How can a helical protein grip a surface of strands and loops where greasy side chains lie among acids and bases? Covering nonpolar groups is favorable, but covering charges strips away their water, a cost that suitable partners must repay. That problem is posed here by the UPF0235 protein DEP26_05345 from the Parcubacteria group.

Target sequence, possibly one domain of the protein: MILTLFVKPNARENAILEWVDKDTLKVSVKATPEKGKANKELIQFLSNEWNIPKSAIVITRGITAKIKQLTISNEYQKQLKQKHPS

Starting minibinder, 94 residues: MSELQILKRIVRMLMNIAEAMIEYIEELEEDDDDHHHRIQELKEEVEFLKSILQRAERRMQTGGGSNLETYREMIFDAFEDLFEIFLEAAEINQ

A model of the two together, with the target as the first chain:
Amino acid sequence: MILTLFVKPNARENAILEWVDKDTLKVSVKATPEKGKANKELIQFLSNEWNIPKSAIVITRGITAKIKQLTISNEYQKQLKQKHPS
Amino acid sequence: MSELQILKRIVRMLMNIAEAMIEYIEELEEDDDDHHHRIQELKEEVEFLKSILQRAERRMQTGGGSNLETYREMIFDAFEDLFEIFLEAAEINQ
């Protein structure tokens, strides 16, 4: 499962701000835009939000960028579809 | 000219910039074996951003002006990310 994220750093809270469409979302993170901190916080937040292990979430594009591509392990795909309107 | 029309023009300009950046990065591949892996990654990042710009363009054509704030954010983020890739490619070229 492949997702596109528009990440907003330096936010007041970690949140899914909007599902732009079925595979694109805007997410806020509290961390500064420093490379390792924002990514680690993002993965932890989504792992908790979707109730999936951190290892199921891989940033495949845009590791140092605001626009990121995430790959989610296919075994959790149905679980994620229940979390966002299709 | 409406803001939607201006944003469409900006997207087309950014896609042209992305294409020029791919050509620049491909020239580095020919000349720099020591950085081959990283140069390939930069090329793939530009291709990804080009696909994001294409997606924004399609949304503007089908959705019209109903989501201008979303289009502004997509375009701005893509521009910032493209510029950072250019800076990294230029550093390797030194």

The binder meets the target with helices 2 and 3. Each mutant is made from the current lead, initially this starting design, and compared with it. All structures, and all verdicts on binding, are computed rather than measured.

Q: What do R59K, D77F and D81I do together? On binder helix 2, R59 forms a salt bridge with target D21. On helix 3, D77 rests against target F6 and I67, while D81 touches target A65 and hydrogen-bonds to the backbone of K66 and I67.

A: The mutant scores below the starting design and is dropped. It has no reliable modelled pose. Isoleucine cannot make the side-chain hydrogen bonds of D81, but no single mutation can be blamed.

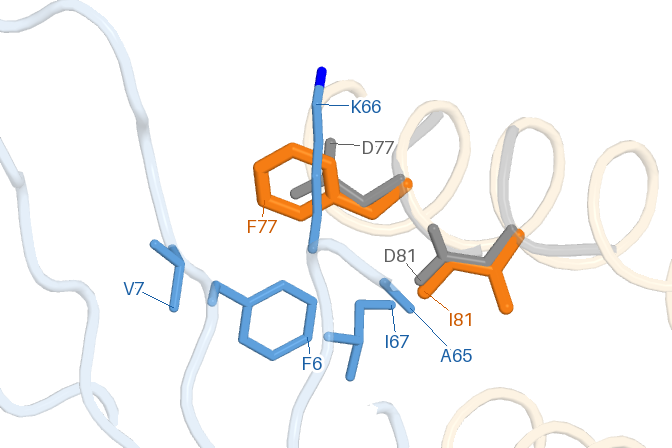
D77F and D81I laid onto the earlier pose, with old side chains gray, new ones orange, and target F6, A65, K66 and I67 blue. Dashes in these pictures mark polar contacts in a single prediction; the text counts only contacts that most of the models share.

Q: What about E41Q, at a helix 2 position with no lasting target contact?

A: Predicted binding is essentially unchanged, and E41 stays. The glutamine only grazes target I63, so removing this peripheral charge seems to matter little.

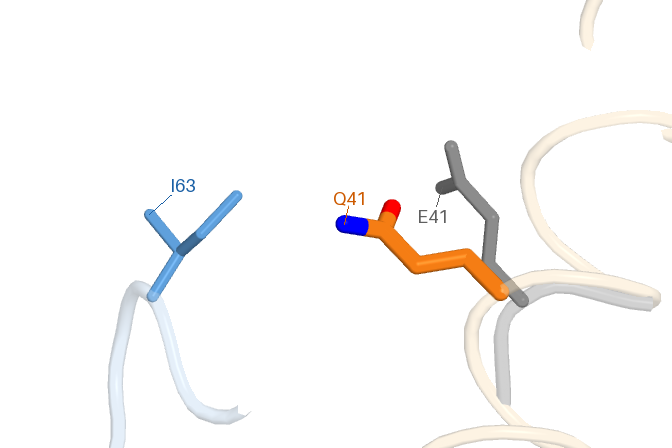
E41Q beside target I63.

Q: Binder E73, on helix 3, forms a salt bridge with target K26. How does E73Q fare?

A: It is predicted to diminish binding and is set aside. The binder can no longer be placed with confidence. An amide cannot form the salt bridge, but without a pose it is unclear whether that loss is the cause.

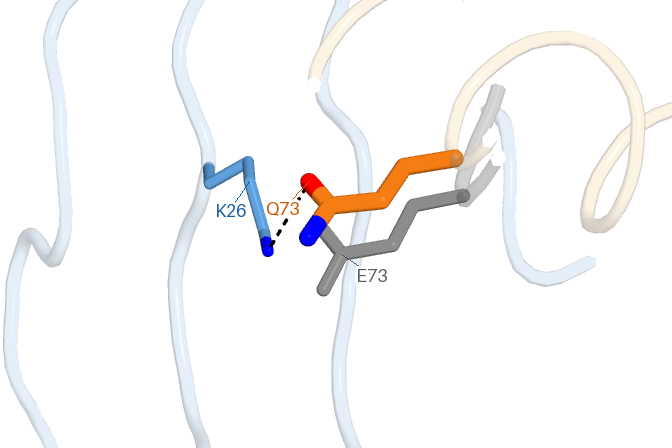
E73Q beside target K26.

Q: What follows from E44L with L49A? On helix 2, E44 lies against target R61 and pairs with its charge, while L49 touches target I67.

A: This mutant is expected to be a much weaker binder, and the starting design stays. No dependable pose emerges. A charge pair and some nonpolar bulk are removed at once, and either loss, or the new leucine itself, could be responsible.

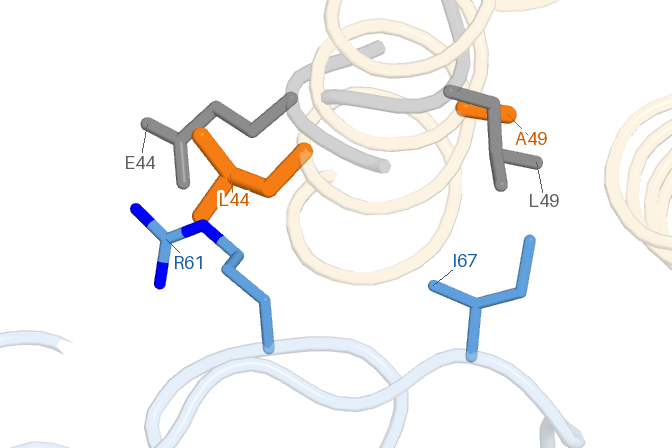
E44L and L49A with target R61 and I67.

Q: And E44G with R55K? Binder E44 pairs with target R61, and R55, further along helix 2, hydrogen-bonds to target T4 and T24.

A: The pair is predicted to boost binding, and this mutant becomes the current lead. G44 hardly reaches target R61. K55 keeps a hydrogen bond to target T24 and gains a salt bridge with D23, while binder I52 now meets target T4. The new charge pair may help, though neither mutation is tested alone. The acid at 44 is evidently dispensable in this combination.

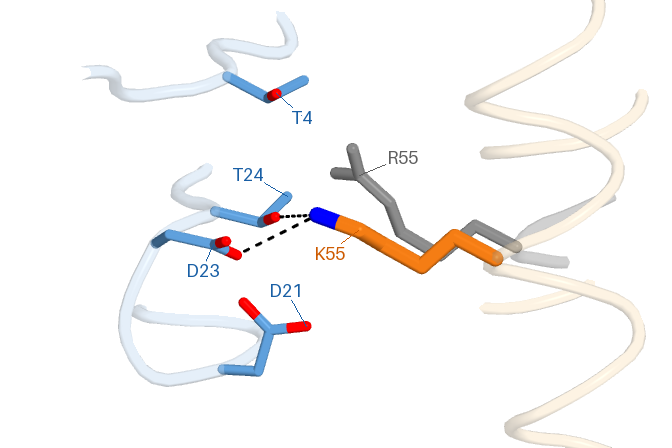
R55K with target T4, D21, D23 and T24.

Q: Binder D81 touches target A65 and bonds to the backbone of K66 and I67. What does D81Y do?

A: It scores above the current lead and is carried forward. The tyrosine lies against target loop residues G62 and A65, and binder E45 gains a salt bridge with target R61. The old backbone bonds go, as does the packing of binder L49 and I52 on target I67. A broad ring covering the loop's small residues plausibly outweighs those losses.

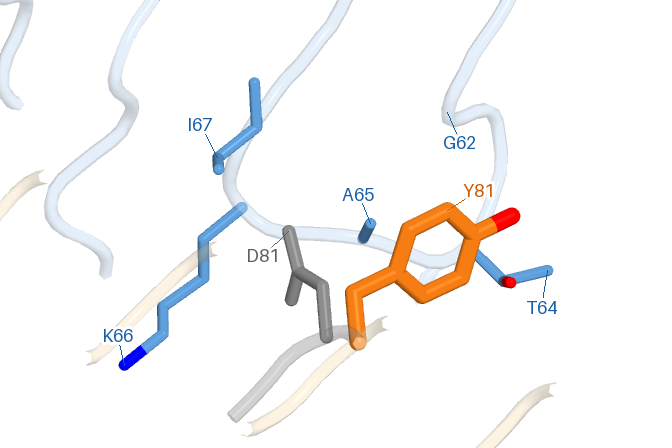
D81Y with target G62, A65, K66 and I67.

Q: Binder L49 now only brushes target I67. What is the effect of L49F?

A: Predicted binding falls sharply, so leucine stays. The phenylalanine finds no stable target contact. Binder E41, F48 and I52 gain contacts, but K55 and R59 lose salt bridges with target D21. The bulkier ring may shift how helix 2 sits on the strands.

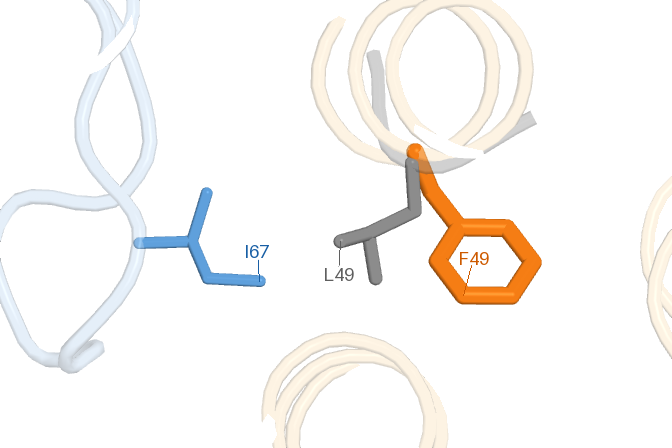
L49F beside target I67.

Q: On helix 3, T70 rests on target V20. How does T70R compare?

A: The mutant is expected to be a stronger binder and takes over as the current lead. Arginine keeps the V20 contact and adds a salt bridge with target E18, while binder E41 pairs with target R61. Arginine probably suits this spot because its long stem can cover the valine while its charged tip reaches the acid.

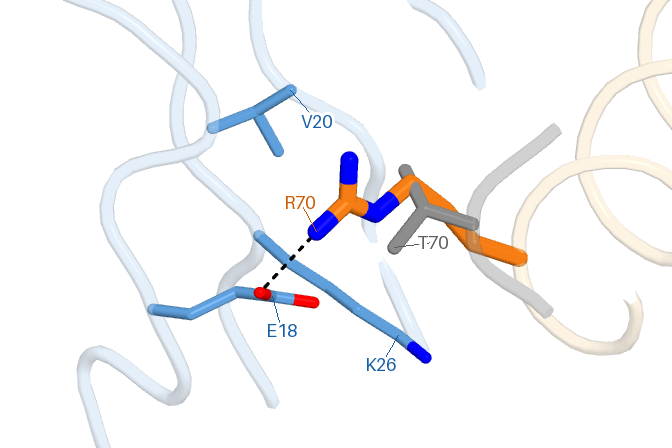
T70R with target E18, V20 and K26.

Q: What comes of F48M with E84Q? F48, on helix 2, sits against target R61, I67, K68 and Q69, whereas E84, on helix 3, has no regular partner.

A: The mutant scores far below the current lead and is discarded. Methionine retains only target R61 and Q69, and Q84 remains unengaged. Binder E41 and E45 lose their salt bridges with target R61, and E45 its bond to the G62 backbone. Loss of the ring is the likelier cause, although it is not isolated here.

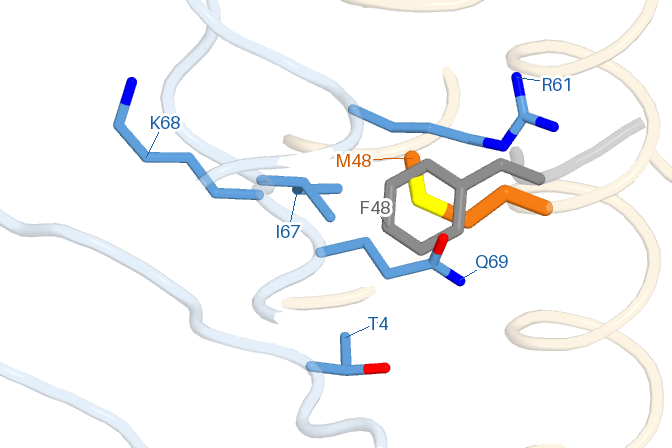
F48M with target R61, I67, K68 and Q69.

Q: How do R38L and E45D act on helix 2? R38 has no steady hold on the target. E45 lies along target R61, pairs with its charge and hydrogen-bonds to the backbone of G62.

A: Together they are predicted to diminish binding, and neither is kept. L38 is also unengaged. D45 preserves the salt bridge but loses the packing and backbone bond, while binder E41 gains a backbone hydrogen bond with target R61. Aspartate, one carbon shorter, may lack the reach to do everything glutamate does.

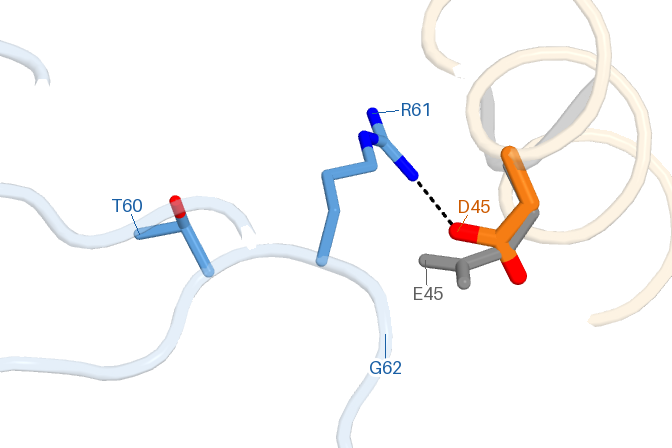
E45D with target T60, R61 and G62.

Q: What about Q61L, F76D and Y81D? Binder Q61 on helix 2 and F76 on helix 3 lack lasting target contacts. Y81 now covers target G62, A65 and I67 and hydrogen-bonds to the G62 backbone.

A: A much weaker binder is expected, and the current lead stands. L61 and D76 find no target partner. D81 recovers its original contacts, but binder E45 loses its salt bridge with target R61, and I52 leaves target F6. Giving up the tyrosine probably hurts, and a charge replacing F76 may also unsettle the binder's own fold.

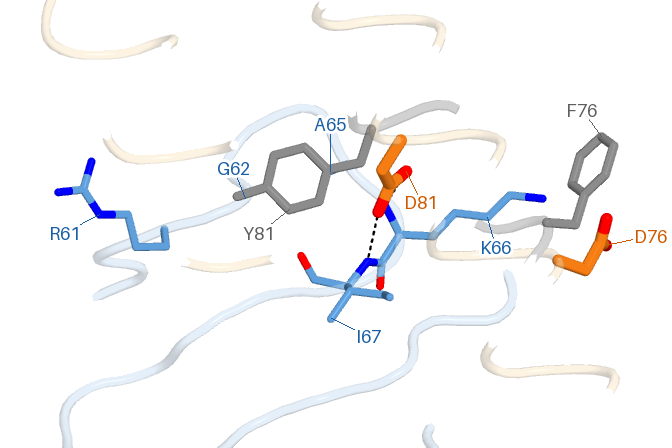
Y81D and F76D with target G62, A65, K66 and I67.

Q: What happens with E41D, R70A and D77N? Binder E41 pairs with target R61, R70 engages target E18 and V20, and D77 leans on target K66 and I67.

A: This mutant scores well below the current lead, a large drop, and is rejected. D41 trades its salt bridge for a backbone hydrogen bond with target R61, A70 loses both partners, and N77 merely skims target F6, K66 and I67. Binder Y81 also loses its bond to target G62. Removing the arginine likely contributes, but the effects cannot be separated.

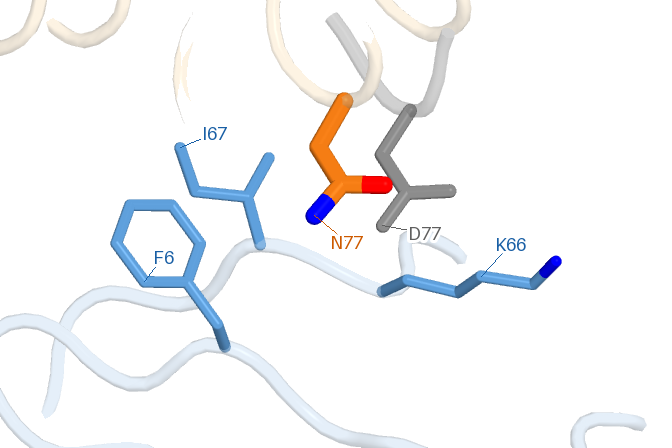
D77N with target F6, K66 and I67.

Q: How do I52V, M74Q and E91A fare? On helix 2, I52 touches target T4, F6 and I67. On helix 3, M74 touches target F6, and E91 has no steady partner.

A: They are predicted to boost binding, and all three enter the current lead. V52 keeps target F6 and I67, Q74 still meets F6, and A91 stays unengaged. Binder F48 picks up target T4, while E41 loses its salt bridge with target R61. The smaller valine may let F48 settle in, but these modest shifts do not clearly explain the gain.

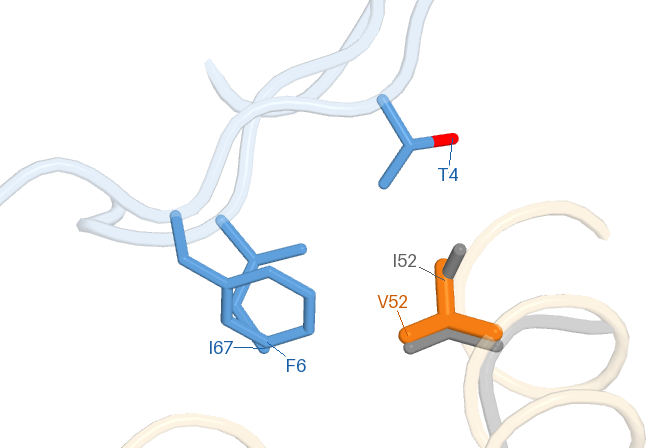
I52V with target T4, F6 and I67.

Q: What results from R59F, Q74N and Y81E? Binder R59 rests on target V20 and pairs with D21, Q74 touches target F6, and Y81 covers target G62, A65 and I67.

A: The set is predicted to diminish binding greatly and is dropped. F59 has no stable contact, N74 keeps target F6, and E81 retains only target A65. Binder E73 loses its salt bridge, though L49, R70 and Y71 gain contacts. Losing the charge at 59 and the ring at 81 is a plausible explanation.

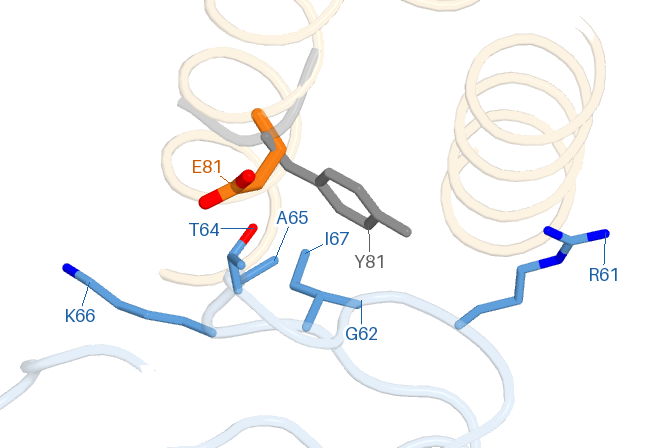
Y81E with target G62, A65, K66 and I67.

Q: Binder F48 now contacts target T4, R61, I67, K68 and Q69. What does F48A do alone?

A: It scores far below the current lead, so F48 stays. No trustworthy pose is found. A methyl group presumably cannot fill the space where the ring spans neighboring strands.

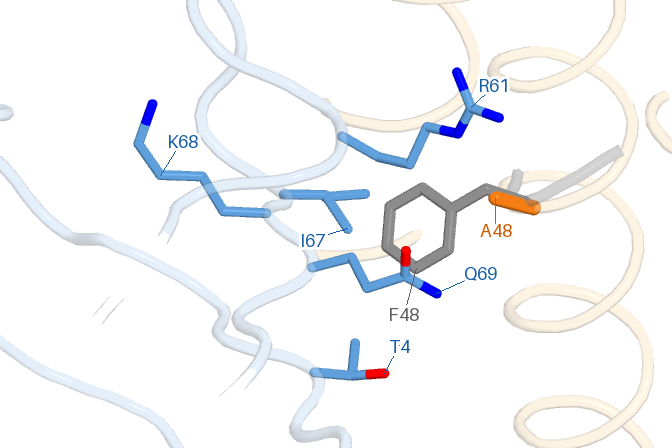
F48A laid onto the earlier pose, with target T4, R61, I67, K68 and Q69.

Q: Binder E73 still pairs with target K26. What is the effect of E73A?

A: The mutant scores about level with the current lead, which is retained. Alanine makes no lasting target contact, so the salt bridge appears dispensable here. Lost charge alone therefore cannot readily explain E73Q. Glutamine itself or the earlier sequence background may matter, but the contacts do not say which.

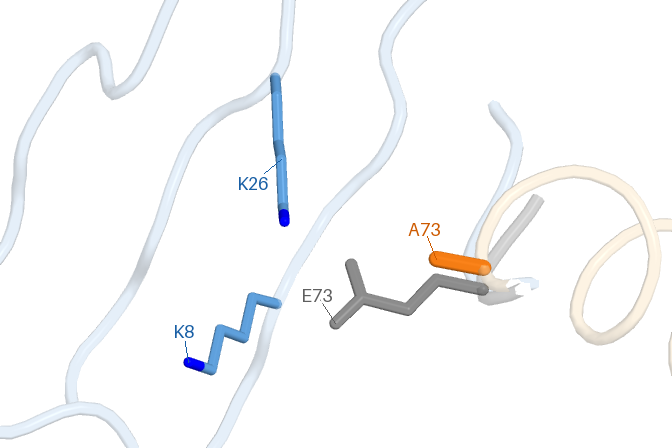
E73A with target K8 and K26.

Q: How does F48E fare, replacing the ring that lies among target T4, R61, I67, K68 and Q69?

A: It is expected to be a far weaker binder and is not kept. Its placement on the target is uncertain. Although target R61 and K68 are basic, this patch probably rewards a broad nonpolar face more than an opposite charge, consistent with the alanine and methionine mutants.

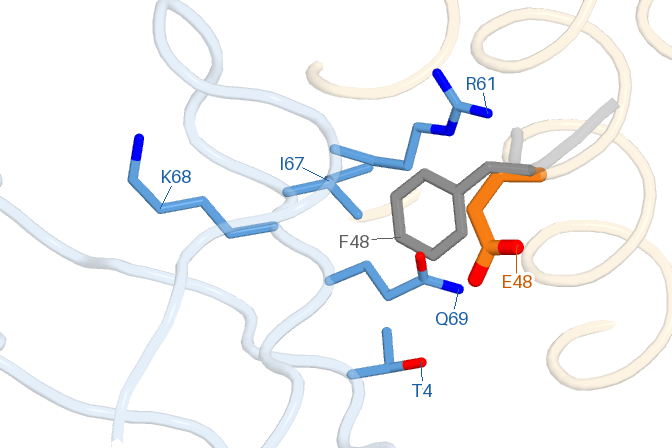
F48E laid onto the earlier pose, with target T4, R61, I67, K68 and Q69.

Q: What do R70V and A78Y do on helix 3? R70 engages target E18 and V20, while A78 just grazes target I67.

A: The mutant scores below the current lead and is set aside. V70 loses both partners, whereas Y78 lies against target F6 and I67, and binder E41 regains its salt bridge with target R61. The added packing may fail to repay the lost arginine, or the tyrosine may carry its own cost.

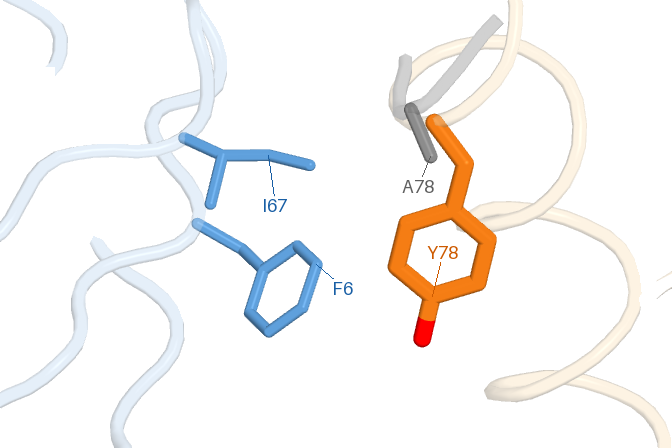
A78Y with target F6 and I67.

Q: What about E45V with R59Y? Binder E45 holds target R61 and the G62 backbone, and R59 engages target V20 and D21.

A: The pair is predicted to diminish binding severely, and neither mutation is kept. No reliable pose results. Neither new side chain can form a salt bridge, so helix 2 may lose its moorings at both ends of the site.

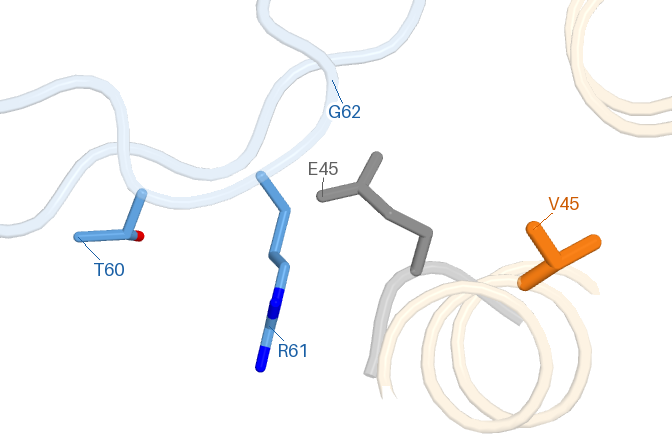
E45V with target T60, R61 and G62.

The best design overall carries E44G, I52V, R55K, T70R, M74Q, D81Y and E91A. It scores far above the start, and its interface is predicted with confidence.

Final sequence: MSELQILKRIVRMLMNIAEAMIEYIEELEEDDDDHHHRIQELKGEVEFLKSVLQKAERRMQTGGGSNLERYREQIFDAFEYLFEIFLEAAAINQ

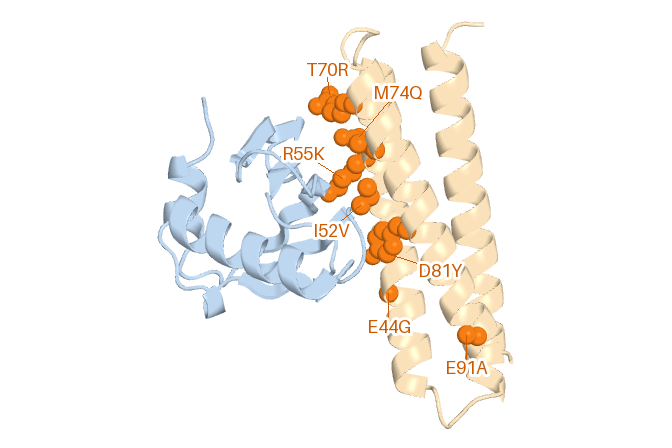
The final complex, with the target pale blue, the binder pale orange and side chains that differ from the start as orange spheres.

For this target, the predictions favor a nonpolar center bordered by matching charges. The clearest preferences, each supported by a lone mutation, are phenylalanine at binder position 48, spanning target T4, R61 and I67 to Q69; tyrosine at 81, covering target G62, A65 and I67; and arginine at 70, reaching target E18 across V20.

Combined mutations give less direct support to glutamate at 45 for target R61 and the G62 backbone, lysine at 55 for target D23, and arginine at 59 for target D21. Binder V52 and Q74 cover target F6, while D77 and E80 meet target K66, though their individual worth is untested. The acids at binder positions 41, 44 and 73 look less essential, although not every replacement is tolerated.

The predictions disfavor shrinking or charging position 48 and putting phenylalanine at 49. They also argue against combinations that shorten the side chain at 45, return an acid to 81, or strip the arginines from 59 and 70.